Researcher: An exposed loop isoleucine dominates the site I want to understand. The target is the putative pre-16S rRNA nuclease from Porphyromonas gingivalis, and the binder is a nanobody, numbered sequentially along the chain. Which side chains suit this surface? Here are the two starting sequences.

Target: MGRILAIDYGRKRTGLAVTDPLKIIPGGLTTVPTHTLLDFLRDYVSREPVERFVLGLPRRMNYEESESMTYIRPFAVKLAQAFPSIPITYVDERFTSRMAQRTILEAGIGKMKRRDKALVDEVSAVIILQSYLDNPDR

Starting binder: EVQLVESGGGLVQTGGSLRLSCTASGSISSLRAMGWYRQVPGTQYELVAGIRSNGSTAYEDSVKGRFTISRDNAKNTLYLQMNSLKPEDTGMYYCAGFSKSTNRTSWGQGTQVTVSS

Computed backbone of the complex, before any changes:
């Protein structure tokens, strides 16, 4: 048993969210520069029990979806190679960035000035994680 | 925006019982998941008990059989019944709730539980 870790993979920055080990409450973990992501995950998994990665995949989008898949697919391969015992589940994340921005506005998060970009990335990862938790085997 | 306020902490002897309460400013039926986190001195925060909107529950192994999480939607209150308390249960207990509509987790201020030997 272990945490579910969701990844909102971006070209420059990647947002991360995790559940508790009981898989009840999703929450933002951090935002890291994408080039450091695998090192971060190796360190995190060495300290925390991770049962499953959840990777958001942009599907059925215009040019940006195609461009995003160009670098997300190679990352997914590297992720599987780095953690062969941890399964990867893919979640359609159409409009996750838009929903994250709306969530921040509705919650009145403007008080967190310096961290606004990181907060958006973390909220996007939470949305991916929440989507998985709503339908974990589908 | 949901605000959560814990109460019911205190000093109790080993083997005793306490009931923690967490009252919400808004309807807890809007929260997809709720739970009780504990920070035992010298450790990280850990979820010790959680409840989903469908009523299913989960417990950390060290509290199974001794703690019971429940909620009362009419009173907008989450409870943690803690029986057979041990000194190892000493810590700060926090109520948390995740809102699907905002995709955010709200936290209470915490209530101290101290179990004397």
């Amino acid at each position: 048993m272990g945490r579910i870790l969701a990844i909102d993979y971006g070209r420059k920055r990647t947002g991360l969210a995790v559940t508790d080990p009981l898989k009840i409450i999703p929450g933002g973990l951090t935002t890291v520069p994408t080039h450091t992501l695998l090192d971060f995950l190796r360190d995190y998994v060495s300290r925390e029990p991770v049962e499953r990665f959840v990777l958001g995949l942009p599907r059925r989008m215009n040019y940006e979806e195609s461009e995003s898949m160009t670098y997300i697919r190679p990352f997914a391969v590297k992720l599987a190679q780095a953690f062969p015992s941890i399964p990867i589940t893919y979640v359609d994340e159409r409009f996750t960035s838009r929903m994250a921005q709306r969530t921040i506005l509705e919650a009145g998060i403007g008080k967190m000035k310096r961290r606004d970009k990181a907060l958006v990335d973390e909220v996007s990862a939470v949305i991916i994680l929440q989507s998985y938790l709503d339908n974990p085997d589908r | 925006e949901v605000q959560l306020v814990e109460s019911g902490g205190g000093l109790v002897q080993t083997g005793g019982s306490l009931r923690l309460s967490c009252t919400a400013s808004g309807s807890i039926s809007s929260l997809r998941a709720m739970g009780w986190y504990r920070q035992v001195p010298g450790t990280q925060y850990e979820l010790v008990a959680g409840i989903r909107s469908n009523g299913s529950t989960a417990y950390e192994d060290s509290v199974k059989g001794r703690f019971t999480i429940s909620r009362d939607n009419a009173k907008n209150t989450l409870y943690l019944q803690m029986n057979s308390l041990k000194p190892e249960d000493t810590g700060m207990y926090y109520c948390a709730g995740f809102s699907k509509s905002t995709n955010r987790t709200s936290w209470g201020q915490g209530t101290q539980v101290t179990v004397s030997s």

Modeller: Every structure and binding effect we discuss here is inferred by computation, not observed in an experiment. That isoleucine is target I24. Binder A33 and R52, in CDR1 and CDR2, pack against it, as do L47 and A58. Nearby, Y37, L47 and T105 cover target I25. Across the site, R32, F98, K100 and N103 meet a target helix with greasy V126 and I127, polar Q130 and acidic D134. The starting binder is the first baseline.

Researcher: Take S101R with N103Y, both in CDR3. Does this pair improve binding to the target?

Modeller: Yes, predicted binding is better, so R101 and Y103 join the baseline. S101 has no steady target contact, and R101 only grazes target T103 and E106. N103 packs on I127, whereas Y103 reaches T103, V126, I127 and Q130. The larger aromatic side chain probably helps by covering more of the helix, though the two edits aren't tested apart.

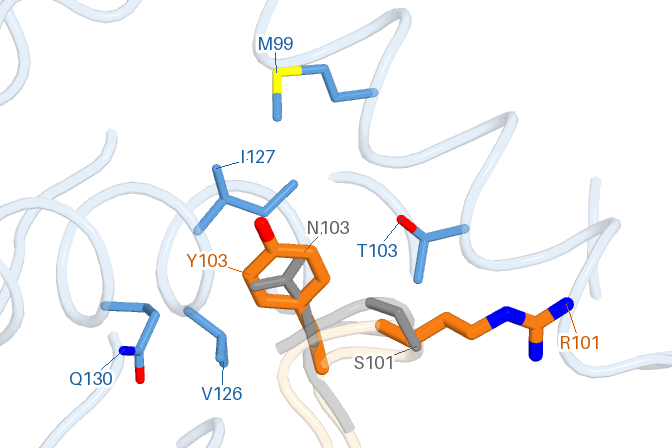
Close-up of S101R and N103Y, with the old side chains gray, the new ones orange and target residues M99, T103, V126, I127 and Q130 blue. Here and below, any dashes link polar atoms that lie close in one sampled model; the text follows the consensus of the predictions, so the two can differ.

Researcher: In CDR1, would you expect R32A with A33P to destabilise the binder–target complex?

Modeller: No, predicted stability stays about the same, and the baseline stands. R32 packs on Q130 and forms a salt bridge with D134; A32 has no steady contact. P33 keeps A33's packing on I24 and adds I25, while R52 loses its hydrogen bond to the backbone of K23. The added nonpolar contact may offset the lost polar ones.

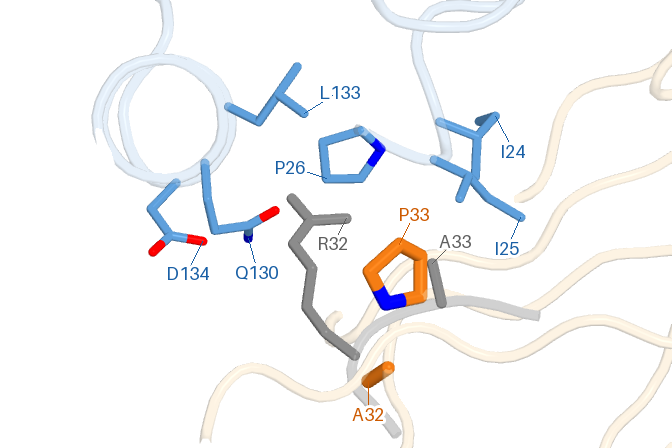
Close-up of R32A and A33P beside target residues I24, I25, P26, Q130, L133 and D134.

Researcher: Hypothetically, would R52F and Y59R in CDR2, plus Y103S in CDR3, make this binder worse at binding the target or better?

Modeller: Much worse, by prediction, so the baseline stays. The mutant has no reliable modelled pose, so its new contacts can't be read. In the baseline, R52 hydrogen-bonds to the backbone of K23 and packs on I24, Y59 lightly touches L22, and Y103 covers the helix. Serine is too small to replace that tyrosine's coverage, which may contribute, but three edits share the result.

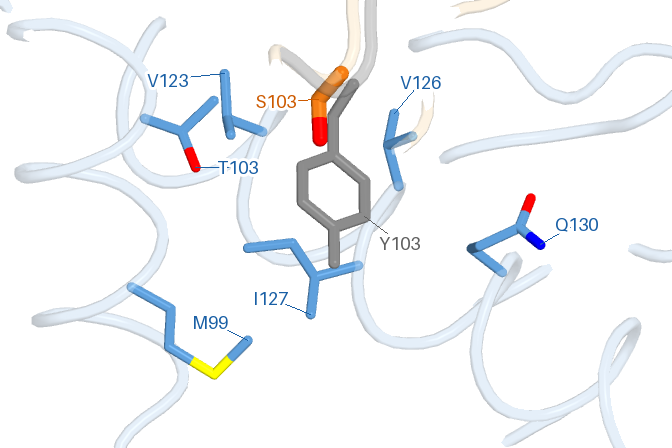
Close-up of Y103S, laid onto the earlier design's pose, beside target residues M99, T103, V123, V126, I127 and Q130.

Researcher: Do G50H in CDR2 and R101T in CDR3 leave binding unchanged?

Modeller: No, predicted binding drops sharply, and the baseline is kept. G50 lies lightly against I24, and R101 grazes T103 and E106. Neither replacement can be placed with confidence. Histidine brings a bulky ring where glycine has no side chain, so crowding beside I24 is a plausible cause, though not an isolated one.

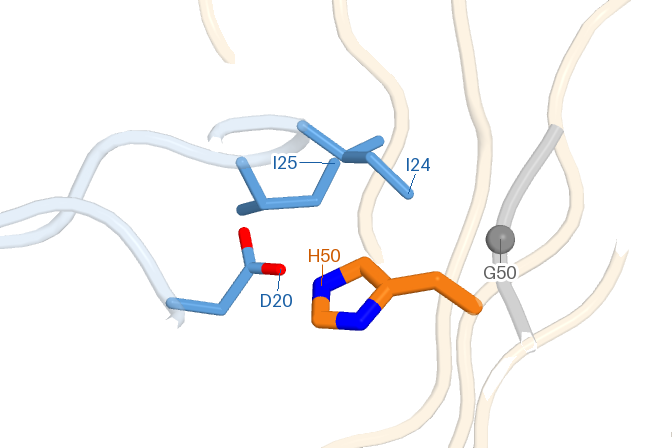
Close-up of G50H beside target residues D20, I24 and I25.

Researcher: Does A33M in CDR1, combined with K100N and T102L in CDR3, improve binding?

Modeller: No, it makes predicted binding far worse, so nothing carries forward. A33 packs on I24, K100 packs on Q130 and pairs with D134, and T102 has only a slight contact with target T103. The mutant's pose is too uncertain to show what replaces them. Asparagine lacks the positive charge that lysine offers D134, which may be part of the problem; the larger M33 could be another.

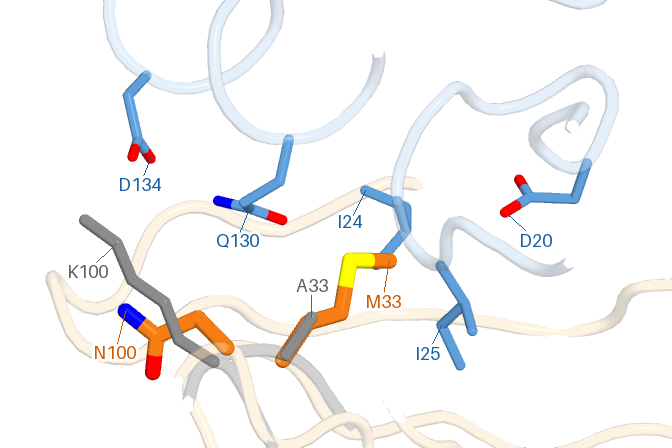
Close-up of A33M and K100N, laid onto the earlier design's pose, beside target residues D20, I24, I25, Q130 and D134.

Researcher: Would R32K in CDR1, with Y103N and T105V in CDR3, be expected to destabilise the complex?

Modeller: Yes, the complex is predicted to be strongly destabilised, and the baseline holds. K32 preserves both the packing on Q130 and the salt bridge with D134. V105 still packs on I25, as T105 does. N103, however, keeps only V126 of the four residues Y103 covers. The contacts therefore point towards the smaller, polar asparagine, without proving that it alone is responsible.

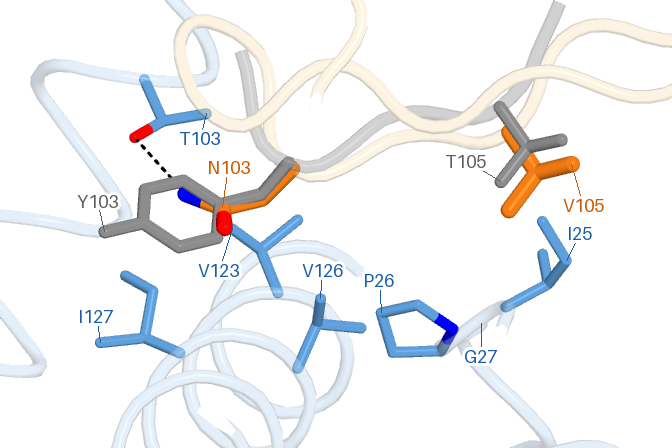
Close-up of Y103N and T105V beside target residues I25, P26, G27, T103, V123, V126 and I127.

Researcher: Hypothetically, is the binder better or worse at binding with R52P in CDR2 and F98S in CDR3?

Modeller: Worse, according to the prediction, and the baseline remains. P52 still packs on I24 but loses R52's hydrogen bond to the backbone of K23. F98 packs on P26, V126 and Q130, while S98 makes only slight contact with I25 and P26. R101 gains a salt bridge with E106, evidently not enough to compensate. A small, polar serine probably covers this greasy patch poorly.

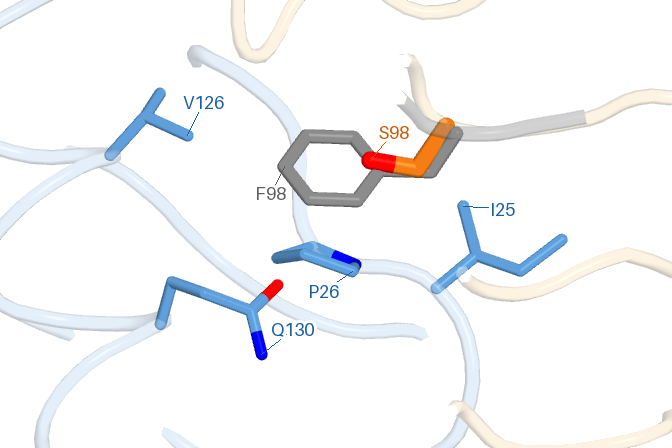
Close-up of F98S beside target residues I25, P26, V126 and Q130.

Researcher: Does binding stay unchanged with G35T in CDR1 and Y103R in CDR3?

Modeller: No, predicted binding falls by a large margin, leaving the baseline as it is. G35 sits lightly against I25, and Y103 spans T103, V126, I127 and Q130. The model gives no dependable position for either new side chain. Arginine is long enough to reach the helix, but its charge is a poor match for V126 and I127, which may matter here.

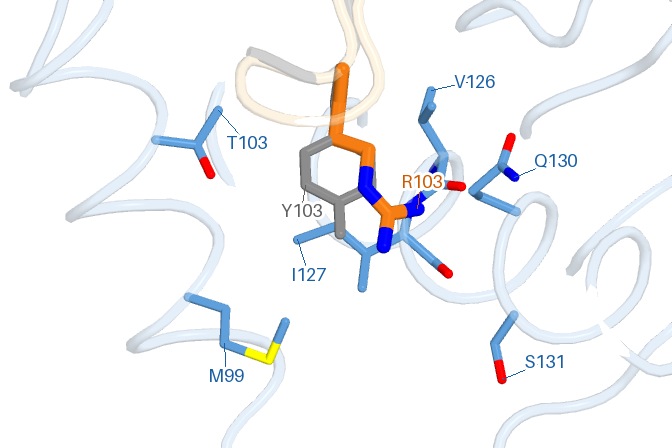
Close-up of Y103R, laid onto the earlier design's pose, beside target residues M99, T103, V126, I127, Q130 and S131.

Researcher: Does R52M in CDR2 with R101L in CDR3 improve binding?

Modeller: No, predicted binding is worse, and the baseline stands. M52 keeps the packing on I24 but not the hydrogen bond to the backbone of K23. L101 still grazes T103 but no longer E106. These contacts don't fully explain the drop: the R32A and A33P mutant loses the same hydrogen bond with no clear predicted cost.

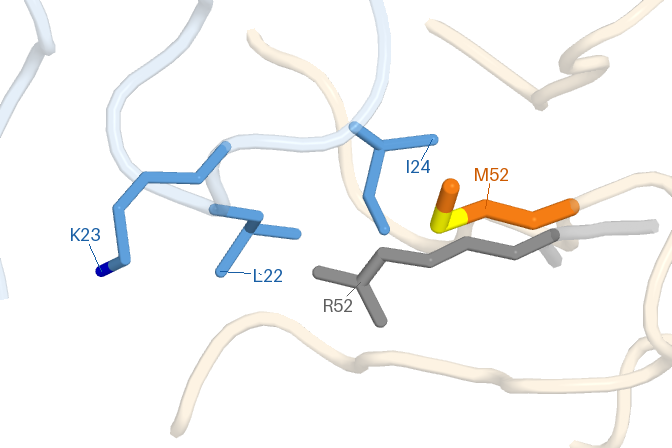
Close-up of R52M beside target residues L22, K23 and I24.

Researcher: Would you expect G35T in CDR1 and Y59G in CDR2 to destabilise the complex?

Modeller: Yes, the complex is predicted to be much less stable, so neither edit is kept. T35 packs on I24 and I25, where G35 only touches I25, and F98 gains I25. In exchange, Y37 loses I25, while L47 and A58 both lose I24. G59 keeps Y59's slight contact with L22. Threonine's extra bulk may push its neighbours off the isoleucines.

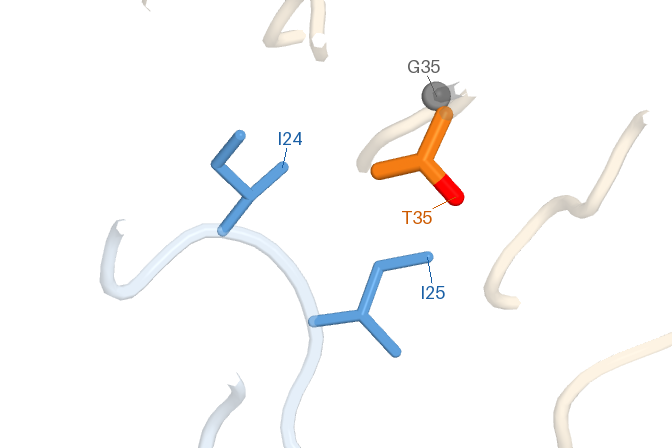
Close-up of G35T beside target residues I24 and I25.

Researcher: Hypothetically, would G50Q in CDR2 and R104K in CDR3 leave this binder worse at binding the target, or better?

Modeller: Far worse, as predicted, and the baseline is unchanged. G50 only brushes I24, and R104 lightly touches A107 and I109. No trustworthy pose shows where Q50 or K104 goes. Glutamine adds a sizeable polar side chain beside I24, so bulk at position 50 is again a reasonable suspect, but R104K can't be excluded.

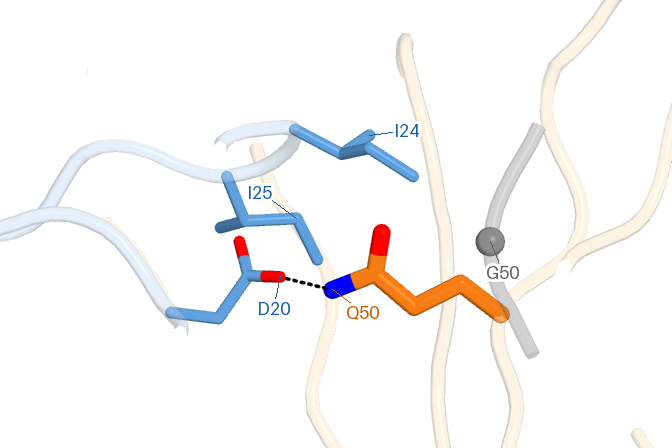
Close-up of G50Q beside target residues D20, I24 and I25.

Researcher: Do A33S in CDR1 and F98L in CDR3 leave binding unchanged?

Modeller: Yes, predicted binding is about the same, and the baseline keeps A33 and F98. S33 still packs on I24 and adds a side-chain hydrogen bond to that residue's backbone. L98 holds on to P26 but gives up V126 and Q130, and R52 loses its hydrogen bond to the backbone of K23. The gain and the losses may roughly cancel.

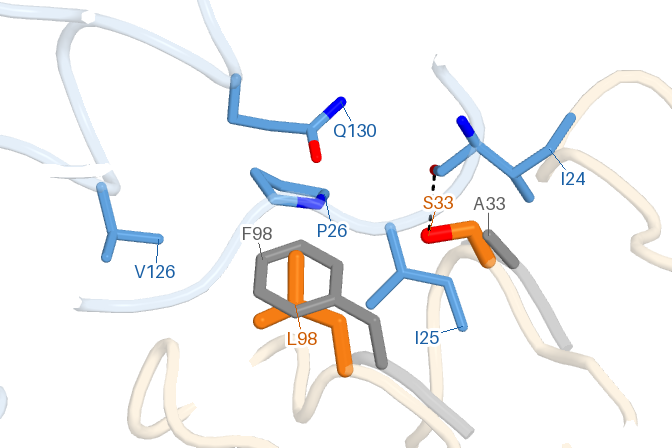
Close-up of A33S and F98L beside target residues I24, I25, P26, V126 and Q130.

Researcher: What if A33S and F98L are combined with T105I, also in CDR3? Does that improve binding?

Modeller: Yes, predicted binding is better, and S33, L98 and I105 join R101 and Y103 in the baseline. S33 and L98 make the same contacts as in the two-edit mutant, and R52's hydrogen bond is again absent. I105 packs on I25, just as T105 does. Since the pair alone is neutral, T105I accounts for the difference in this setting, probably because isoleucine offers I25 a larger, greasier surface.

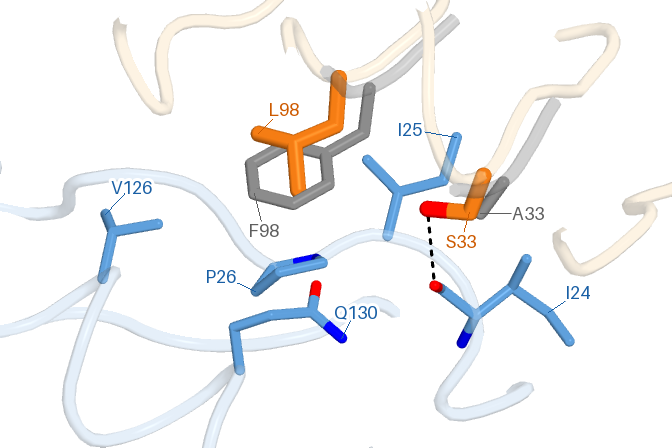
Close-up of A33S and F98L in the mutant that also carries T105I, beside target residues I24, I25, P26, V126 and Q130.

Researcher: On this baseline, would S33A in CDR1 with R52S in CDR2 destabilise the complex?

Modeller: Yes, a large loss of stability is predicted, so S33 and R52 stay. S33 hydrogen-bonds to the backbone of I24 and packs on it; R52 packs there too. The mutant's own contacts are unresolved. Alanine serves at 33 in the earlier baseline, so the short serine at 52, less able to cover I24, may weigh more, but the edits aren't separated.

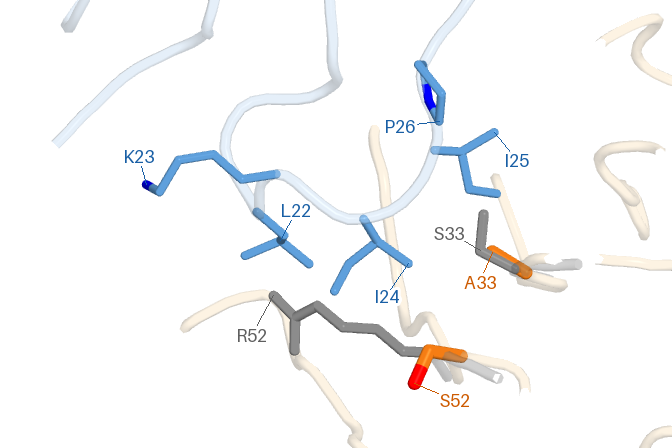
Close-up of S33A and R52S, laid onto the earlier design's pose, beside target residues L22, K23, I24, I25 and P26.

Researcher: Hypothetically, do R32N in CDR1 and L98F and R101V in CDR3 make the binder better or worse?

Modeller: Neither, since predicted binding is about the same; the baseline stays. N32 barely meets Q130 and loses R32's salt bridge with D134. F98 packs on V126 and Q130 as well as P26, and V101 lightly touches T103, where R101 has no steady contact. K100 now packs on Q130 and pairs with D134, so one positive charge may be standing in for another.

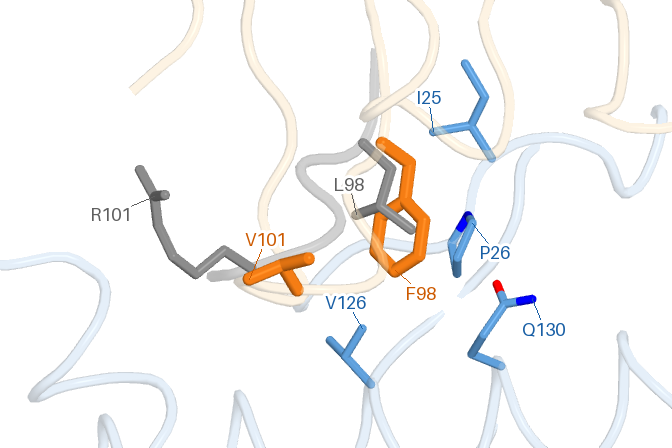
Close-up of L98F and R101V beside target residues I25, P26, V126 and Q130.

Researcher: Does binding hold steady with G35D in CDR1 and A58K and Y59P in CDR2?

Modeller: No, predicted binding goes down steeply, and the baseline survives intact. G35 lightly touches I25, A58 packs on I24, and Y59 grazes L22. The mutant's pose is too unsure to reveal new contacts. D35 and K58 put charges beside greasy isoleucines, a likely mismatch, though Y59P may contribute as well.

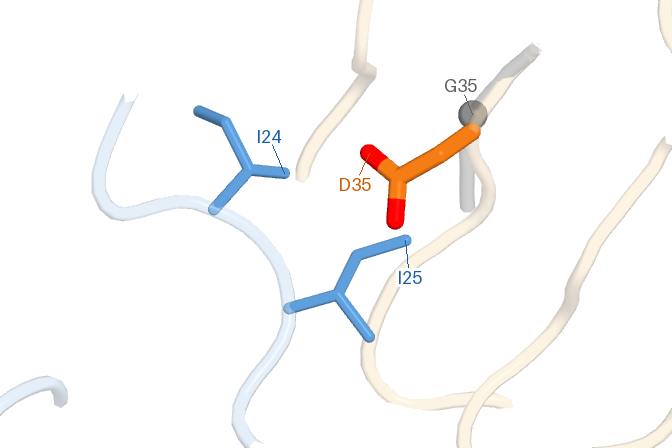
Close-up of G35D, laid onto the earlier design's pose, beside target residues I24 and I25.

Researcher: So which design finishes as the overall best?

Modeller: The current baseline, carrying A33S, F98L, S101R, N103Y and T105I. It is predicted to bind far better than the starting design, with a confidently modelled interface.

Final binder: EVQLVESGGGLVQTGGSLRLSCTASGSISSLRSMGWYRQVPGTQYELVAGIRSNGSTAYEDSVKGRFTISRDNAKNTLYLQMNSLKPEDTGMYYCAGLSKRTYRISWGQGTQVTVSS

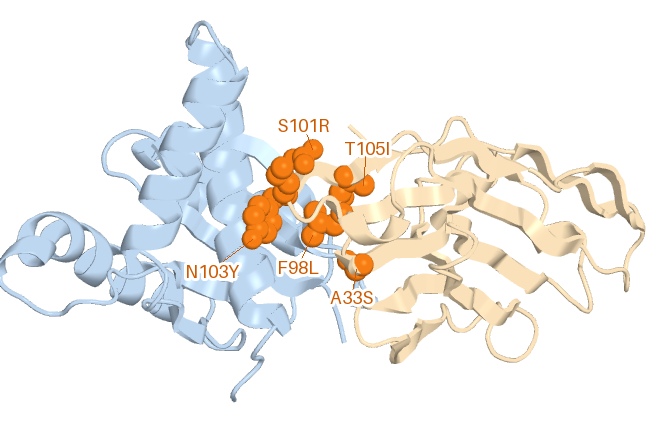
The whole final complex, with the target pale blue, the binder pale orange and the side chains that differ from the start shown as orange spheres.

Researcher: What does this target want from a binder?

Modeller: The predictions favor close, greasy cover over I24 and I25. L47, Y37 and A58 supply much of it, and I105 is the best-supported gain. Position 33 favors a small residue: alanine, serine and proline all appear in mutants that hold up, while methionine appears only in a failed combination. Glycine is favored at 35 and 50, since every larger replacement there comes with a steep predicted loss, always alongside other edits.

On the helix, the predictions favor tyrosine at 103 to cover V126, I127 and Q130; serine, asparagine and arginine all fare far worse, again in combinations. Position 98 wants a greasy side chain, phenylalanine or leucine, rather than serine. D134 welcomes a positive charge from R32 or K100, but losing R32 is tolerated in two combinations.

R52 is worth keeping, because all four replacements accompany losses, even though its hydrogen bond to the backbone of K23 seems dispensable. Position 101 looks less demanding, and Y59 remains unresolved. Above all, the predictions advise against bulk at the two glycines, charge beside the isoleucines, and small or charged side chains at 103.